The target is a bacterial CheW-like domain-containing protein.

Target sequence: MQEETKVTVIRISKRLFAVEIKFIREVLPLPKVTRLPNVEPQFYGVFNLRGRIIPLVDIAPVLGLGKQKVEDDFFVVICEVNGKISGLLTEKVLDMRILESELLRIPENDIEENMLPFISSVYKKGKSEPIFVLDMTAVFESSELNKYRFE

Starting binder sequence: MSEFEKLLEKYIEIFKKSSDKEMEKLLKEFKKELKKIAEKLLKEGKGTKEELEKEVENFEAKGLNINIRILIERR

A model of the two together, with the target as the first chain:
């Protein structure tokens, strides 16, 4: 029986990434944000979602891609992993996809070294742009995102 | 009720009845219909291109959220 991976595809720094739907709570247009000054580049700010304070993070620096130039038309993908909740900043939320497991490959020579710890697999179908499946546990447990715990 | 909202209401019921695999295809069809509505409204002078593109993006996100919620509930 072939396993199928259900994901939402997002764009970060002109690359396609996939977040498994089991980790996603909600997708929102970028809300009004309380910016956090004088913090590491991955920390953008916080916002109030129905009474809950949600940290907004830019994972591009965590992936070694340099921080994103956040614009008003960005989106936030609210994710929860092992009780930790954060919104991931993305320039675009493209699609919901079901990724065929036979087209998922181990990330090797075709991926930047700094991204490698945070990518569980690479999806490529024919000549299409590759989609990098995020290891959401590794991302959320990274030292970079846990430096200023937001509980 | 806007034409965008009417389309979303129609598709909510369709998404609820669809299989997980059908949902992917139906979301793509929903997006195409949103763009057709935007093109129609632009030709009728009922918004700027920028305003209508933003409405399409907003409703695309709403459709995606509905599918995400359905998939989580089915687990």

All structures and changes in binding described here were predicted by computation, and none was checked by measurement.

The first design carried K21→L + K28→T in the binder's second helix, where the lysines grazed target I98 and D95, respectively. Predicted affinity decreased, and the binder could not be placed reliably. Losing positive charge near acidic target residues may have mattered, but the two mutations could not be judged separately.

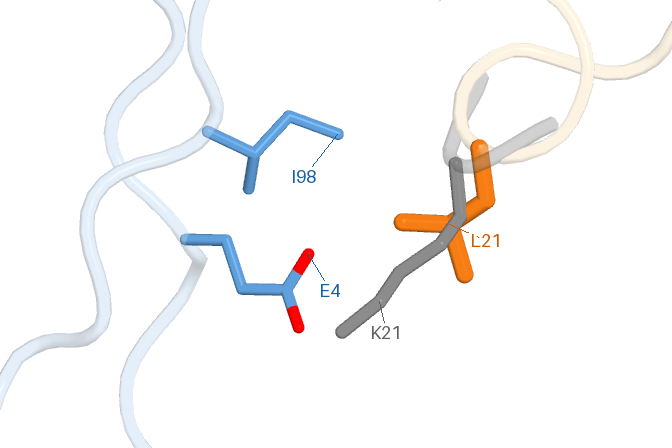
K21→L near target E4 and I98, with the old side chain gray, the new one orange and target residues blue. Dashes in these pictures mark polar contacts in a single prediction; some don't hold up in repeat predictions, and the text doesn't count them.

K16→E + N65→S + R69→S was also made from the starting binder. K16 and R69 had no lasting target contacts, while N65, in the third helix, lay against target V27 and hydrogen-bonded to its backbone. The predicted effect was negative, with the binding mode left uncertain. Serine may have been too short to replace the asparagine's bond, although the other mutations could have contributed.

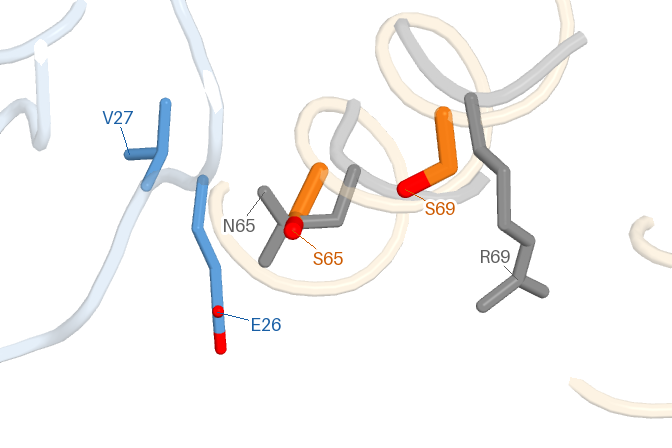
N65→S and R69→S, with target E26 and V27.

N67→A shortened a third-helix side chain that only brushed target M96. This mutation was expected to reduce affinity, and no dependable complex emerged. So light a contact did not explain the loss.

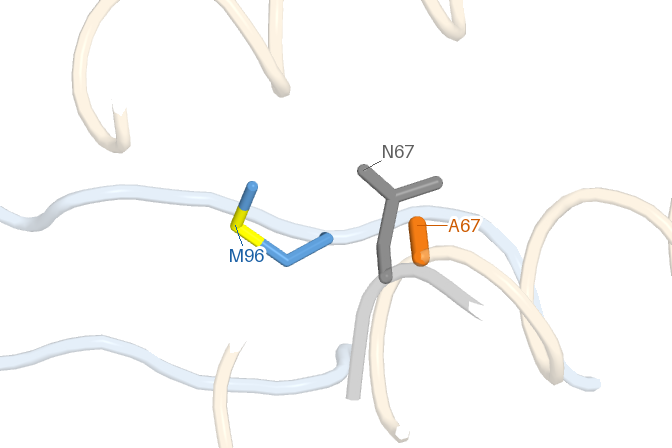
N67→A beside target M96.

In the first helix, I14→M replaced a residue with no persistent target contact. Predicted affinity was essentially unchanged. Methionine stayed out of the interface too, and the starting binder remained the best design so far.

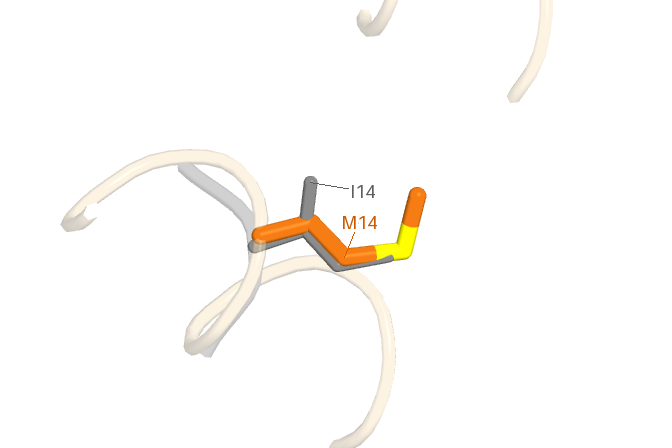
I14→M, with no target residue close enough to draw.

L71→I + R75→E altered the binder's C-terminal end, where L71 rested on target I21 and M96, and R75 on target K22. Predicted affinity increased, and both mutations were carried forward. I71 kept the leucine's partners, binder I72 joined it against target I21, and E75 lightly touched target K6. An acid plausibly suited this lysine-bearing region better than arginine, though improved hydrophobic fit could also have accounted for the gain.

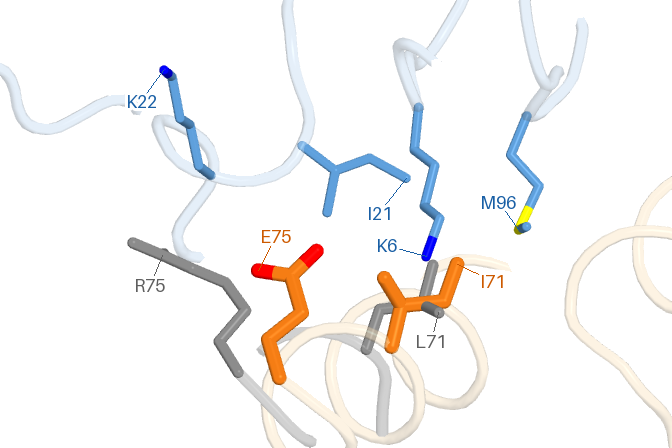
L71→I and R75→E among target K6, I21, K22 and M96.

The next design added K28→R + K54→R + E60→F. Binder K28 sat near the like-charged target R97, K54 skimmed target D72, and E60 had no stable partner. The predicted effect was positive, making this the best design so far. R28 formed a salt bridge with target D95, though still near R97, R54 formed one with D72, and F60 settled against target L94 and D95. Binder E57 also paired with target K92, while binder K31 approached that lysine and lost a hydrogen bond to the backbone of target L94. New ion pairs and aromatic packing probably helped, in unknown proportions.

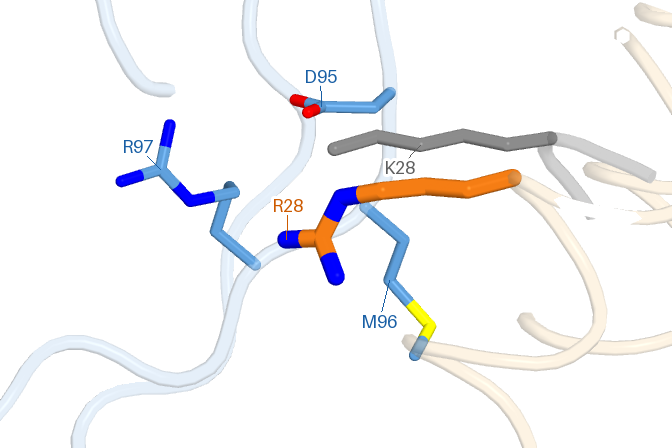
K28→R with target D95, M96 and R97.

R28→W + I68→V changed the arginine paired with target D95 and a third-helix isoleucine lying on target I21 and I24. Predicted affinity held about level, and neither mutation was kept. W28 found no steady partner, whereas V68 retained both hydrophobic neighbors. Binder E24 lost its salt bridge with target R97, but contacts appeared elsewhere, including binder L64 with target T8. The D95 bridge thus seemed dispensable in this combination, perhaps because repulsion from R97 disappeared with it.

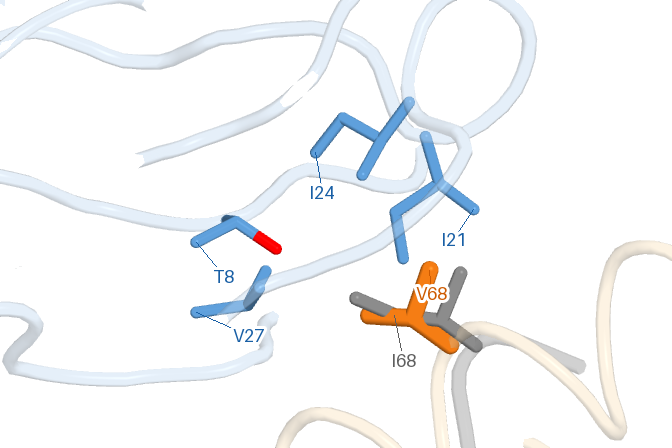
I68→V amid target T8, I21, I24 and V27.

K31→R modified a second-helix lysine that lay close to the positive charge of target K92. The mutation was expected to enhance affinity and was retained. R31 hydrogen-bonded to the backbone of target V93 and L94, and binder N58 came to rest on target P29. Arginine's guanidinium group can donate to neighboring carbonyls at once, which likely outweighed the continuing proximity of K92 and the loss of that lysine's bridge to binder E57.

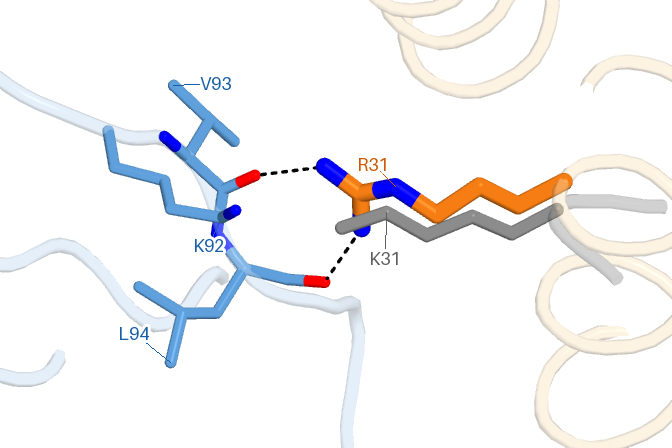
K31→R next to target K92, V93 and L94.

R31→S then put a small polar residue in place of the arginine bonded to target V93 and L94. Predicted affinity decreased sharply, so R31 stayed. Serine made no lasting contact, presumably because it could not reach the backbone. Together, these single mutations pointed to a need for a long hydrogen-bond donor here.

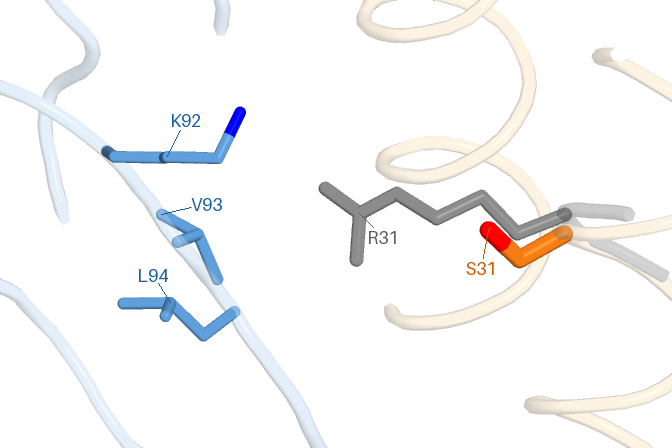
R31→S with target K92, V93 and L94.

E57→D + A61→P changed two third-helix residues that both leaned on target F75. The predicted effect was strongly negative, and the binder's position could not be established. Proline lacks the amide hydrogen that sustains a helix and may have distorted this one, while the shorter aspartate may have offered F75 less surface.

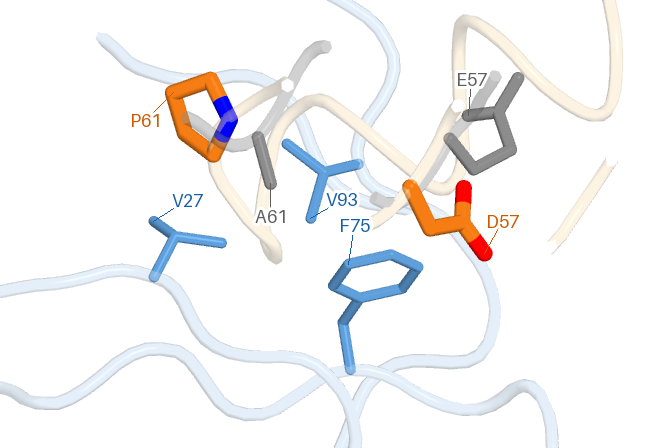
A61→P and E57→D, overlaid on the earlier design's pose, with target V27, F75 and V93.

E39→K reversed the charge of a second-helix residue that did not consistently touch the target. The predicted effect was neutral, and the mutation was set aside. Lysine was equally uninvolved, suggesting that charge mattered little this far from the interface.

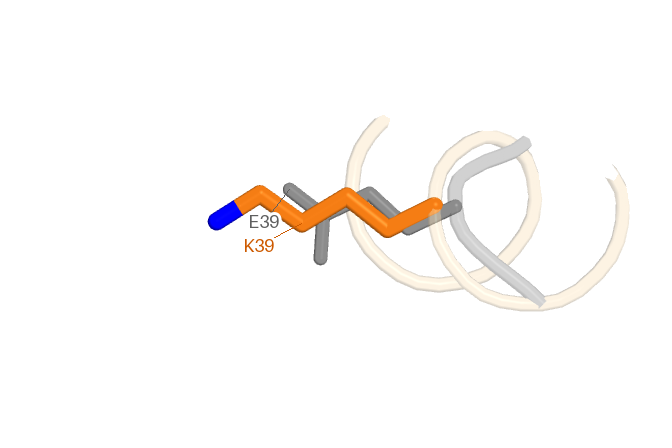
E39→K, with no target residue within drawing range.

R31→E + I72→L replaced the arginine bonded to the backbone of target V93 and L94, along with the isoleucine against target I21. Predicted affinity decreased, and the design was dropped. L72 preserved the I21 contact, but E31 had no stable partner, and the contacts of binder E24 with target M96 and binder N58 with target P29 vanished. Glutamate cannot donate hydrogen bonds to carbonyls, so position 31 was the likelier cause. The contacts did not show why the loss was milder than with serine.

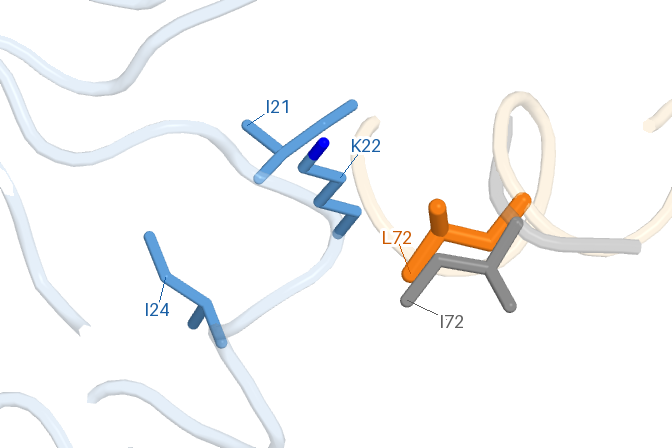
I72→L near target I21, K22 and I24.

A61→N + N65→Q enlarged two third-helix residues. A61 touched target F75, while N65 lay along target E26 and V27 and bonded to the latter's backbone. The pair was expected to reduce affinity greatly and was discarded. N61 still met F75 and Q65 still met V27, but the hydrogen bond was gone, as were those of binder R31. The bulkier side chains may have shifted the binder, and new contacts from binder L64 to target V93 and L94 apparently did not compensate.

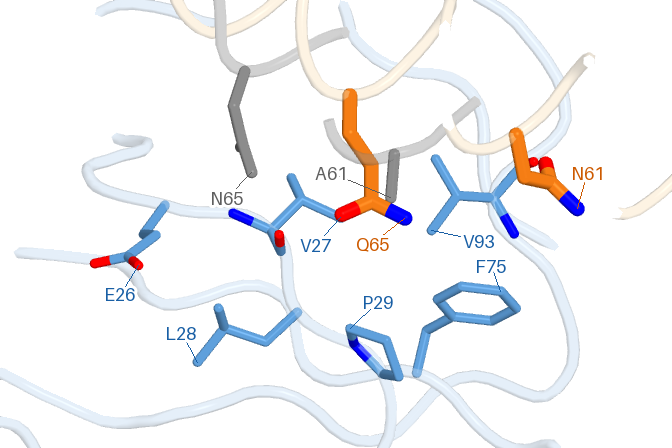
N65→Q and A61→N, with target E26, V27, P29 and F75 among their neighbors.

In E24→I + I71→V, the second-helix glutamate had lain across target M96 and R97, and the isoleucine against target I21 and M96. Predicted affinity barely moved, leaving the best design so far in place. I24 extended the glutamate's contacts to target I98, and binder N67 engaged M96, while the smaller V71 let go of I21. These gains and losses may have canceled.

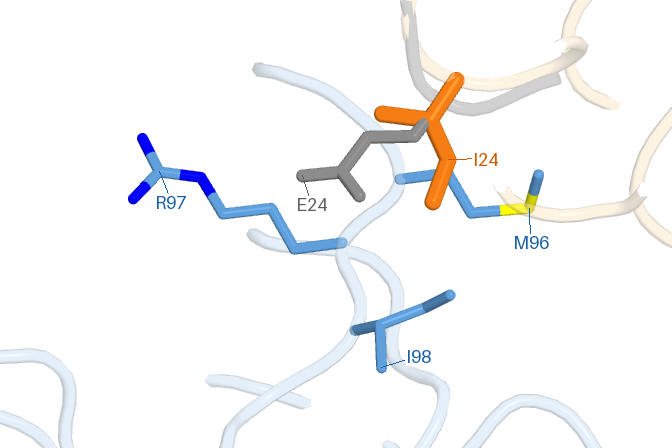
E24→I with target M96, R97 and I98.

E24→L + L27→Y + R28→H reworked the second helix, where E24 contacted target M96 and R97, L27 met M96, and R28 paired with target D95. The predicted effect was strongly negative, and none was kept. L24 reached target I98, Y27 remained on M96, and H28 hydrogen-bonded to D95. However, binder R31 lost its bond to target V93, and binder N58 left target P29. Since earlier designs had tolerated a hydrophobic residue at 24 and loss of the D95 bridge, crowding by tyrosine was a plausible but untested explanation.

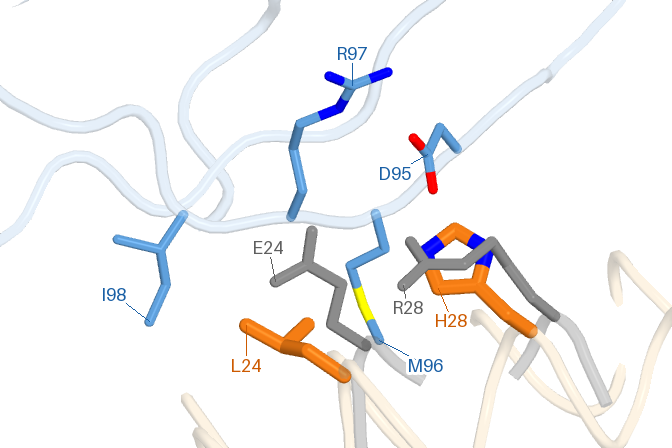
E24→L and R28→H along target D95, M96, R97 and I98.

K21→R + I72→K changed residues toward opposite sides of the interface, with binder K21 against target I98 and binder I72 against target I21. Predicted affinity increased, and both mutations were adopted. R21 kept its I98 contact and added a salt bridge with target E4, while K72 stayed on I21 and hydrogen-bonded to the backbone of target I24. Each long side chain seemed to pack with its stem and bond with its tip, though their separate contributions were unknown.

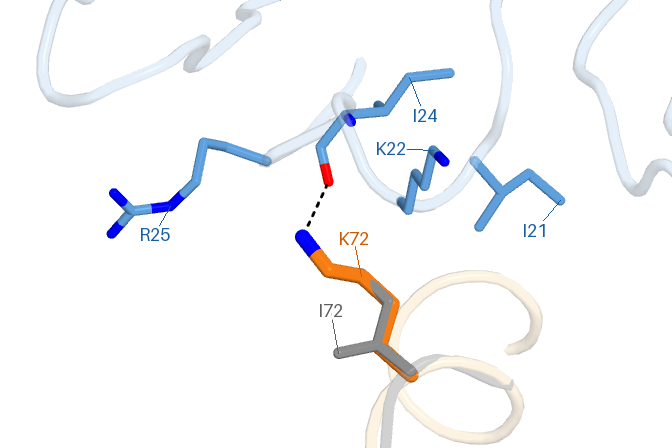
I72→K with target I21, K22, I24 and R25.

This was the best design overall, with a confidently modelled interface and a predicted affinity far above the starting binder's. It combined K21→R + K28→R + K31→R + K54→R + E60→F + L71→I + I72→K + R75→E.

Final binder sequence: MSEFEKLLEKYIEIFKKSSDREMEKLLREFRKELKKIAEKLLKEGKGTKEELEREVENFFAKGLNINIRIIKERE

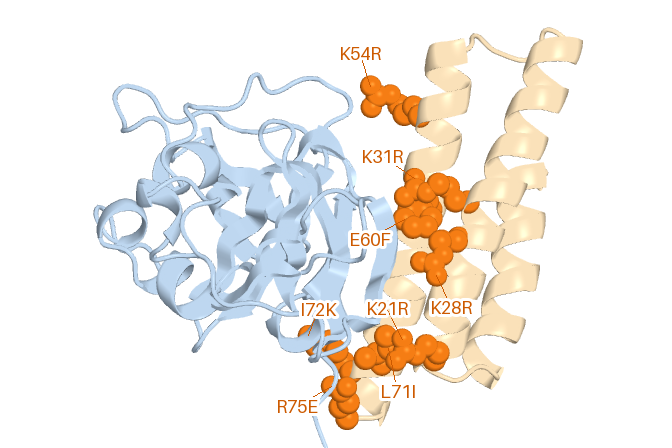
The final complex, with the target pale blue, the binder pale orange and side chains that differ from the start as orange spheres.

For this target, the predictions favored a binder that hydrogen-bonded to exposed backbone and covered the adjoining hydrophobic surface. The clearest preference was arginine at binder position 31, reaching target V93 and L94. Evidence from combined mutations also supported asparagine at 65 for the backbone of target V27 and lysine at 72 for that of target I24. The nonpolar contacts came from binder L27 and I71 on target M96, I68 and I71 on target I21, F60 on target L94, and a small A61 beside target F75.

Around these, the favored design matched local charge, pairing binder D20 and E75 with target K6, R21 with target E4, E24 with target R97, and R28 with target D95, although the last two pairs appeared replaceable. Binder R54 ended up bonded to the backbone of target D72. The predictions argued against short or acidic residues at binder position 31 and alanine at 67 and, less directly, against proline or extra bulk at 61, a change of length at 65, and tyrosine at 27.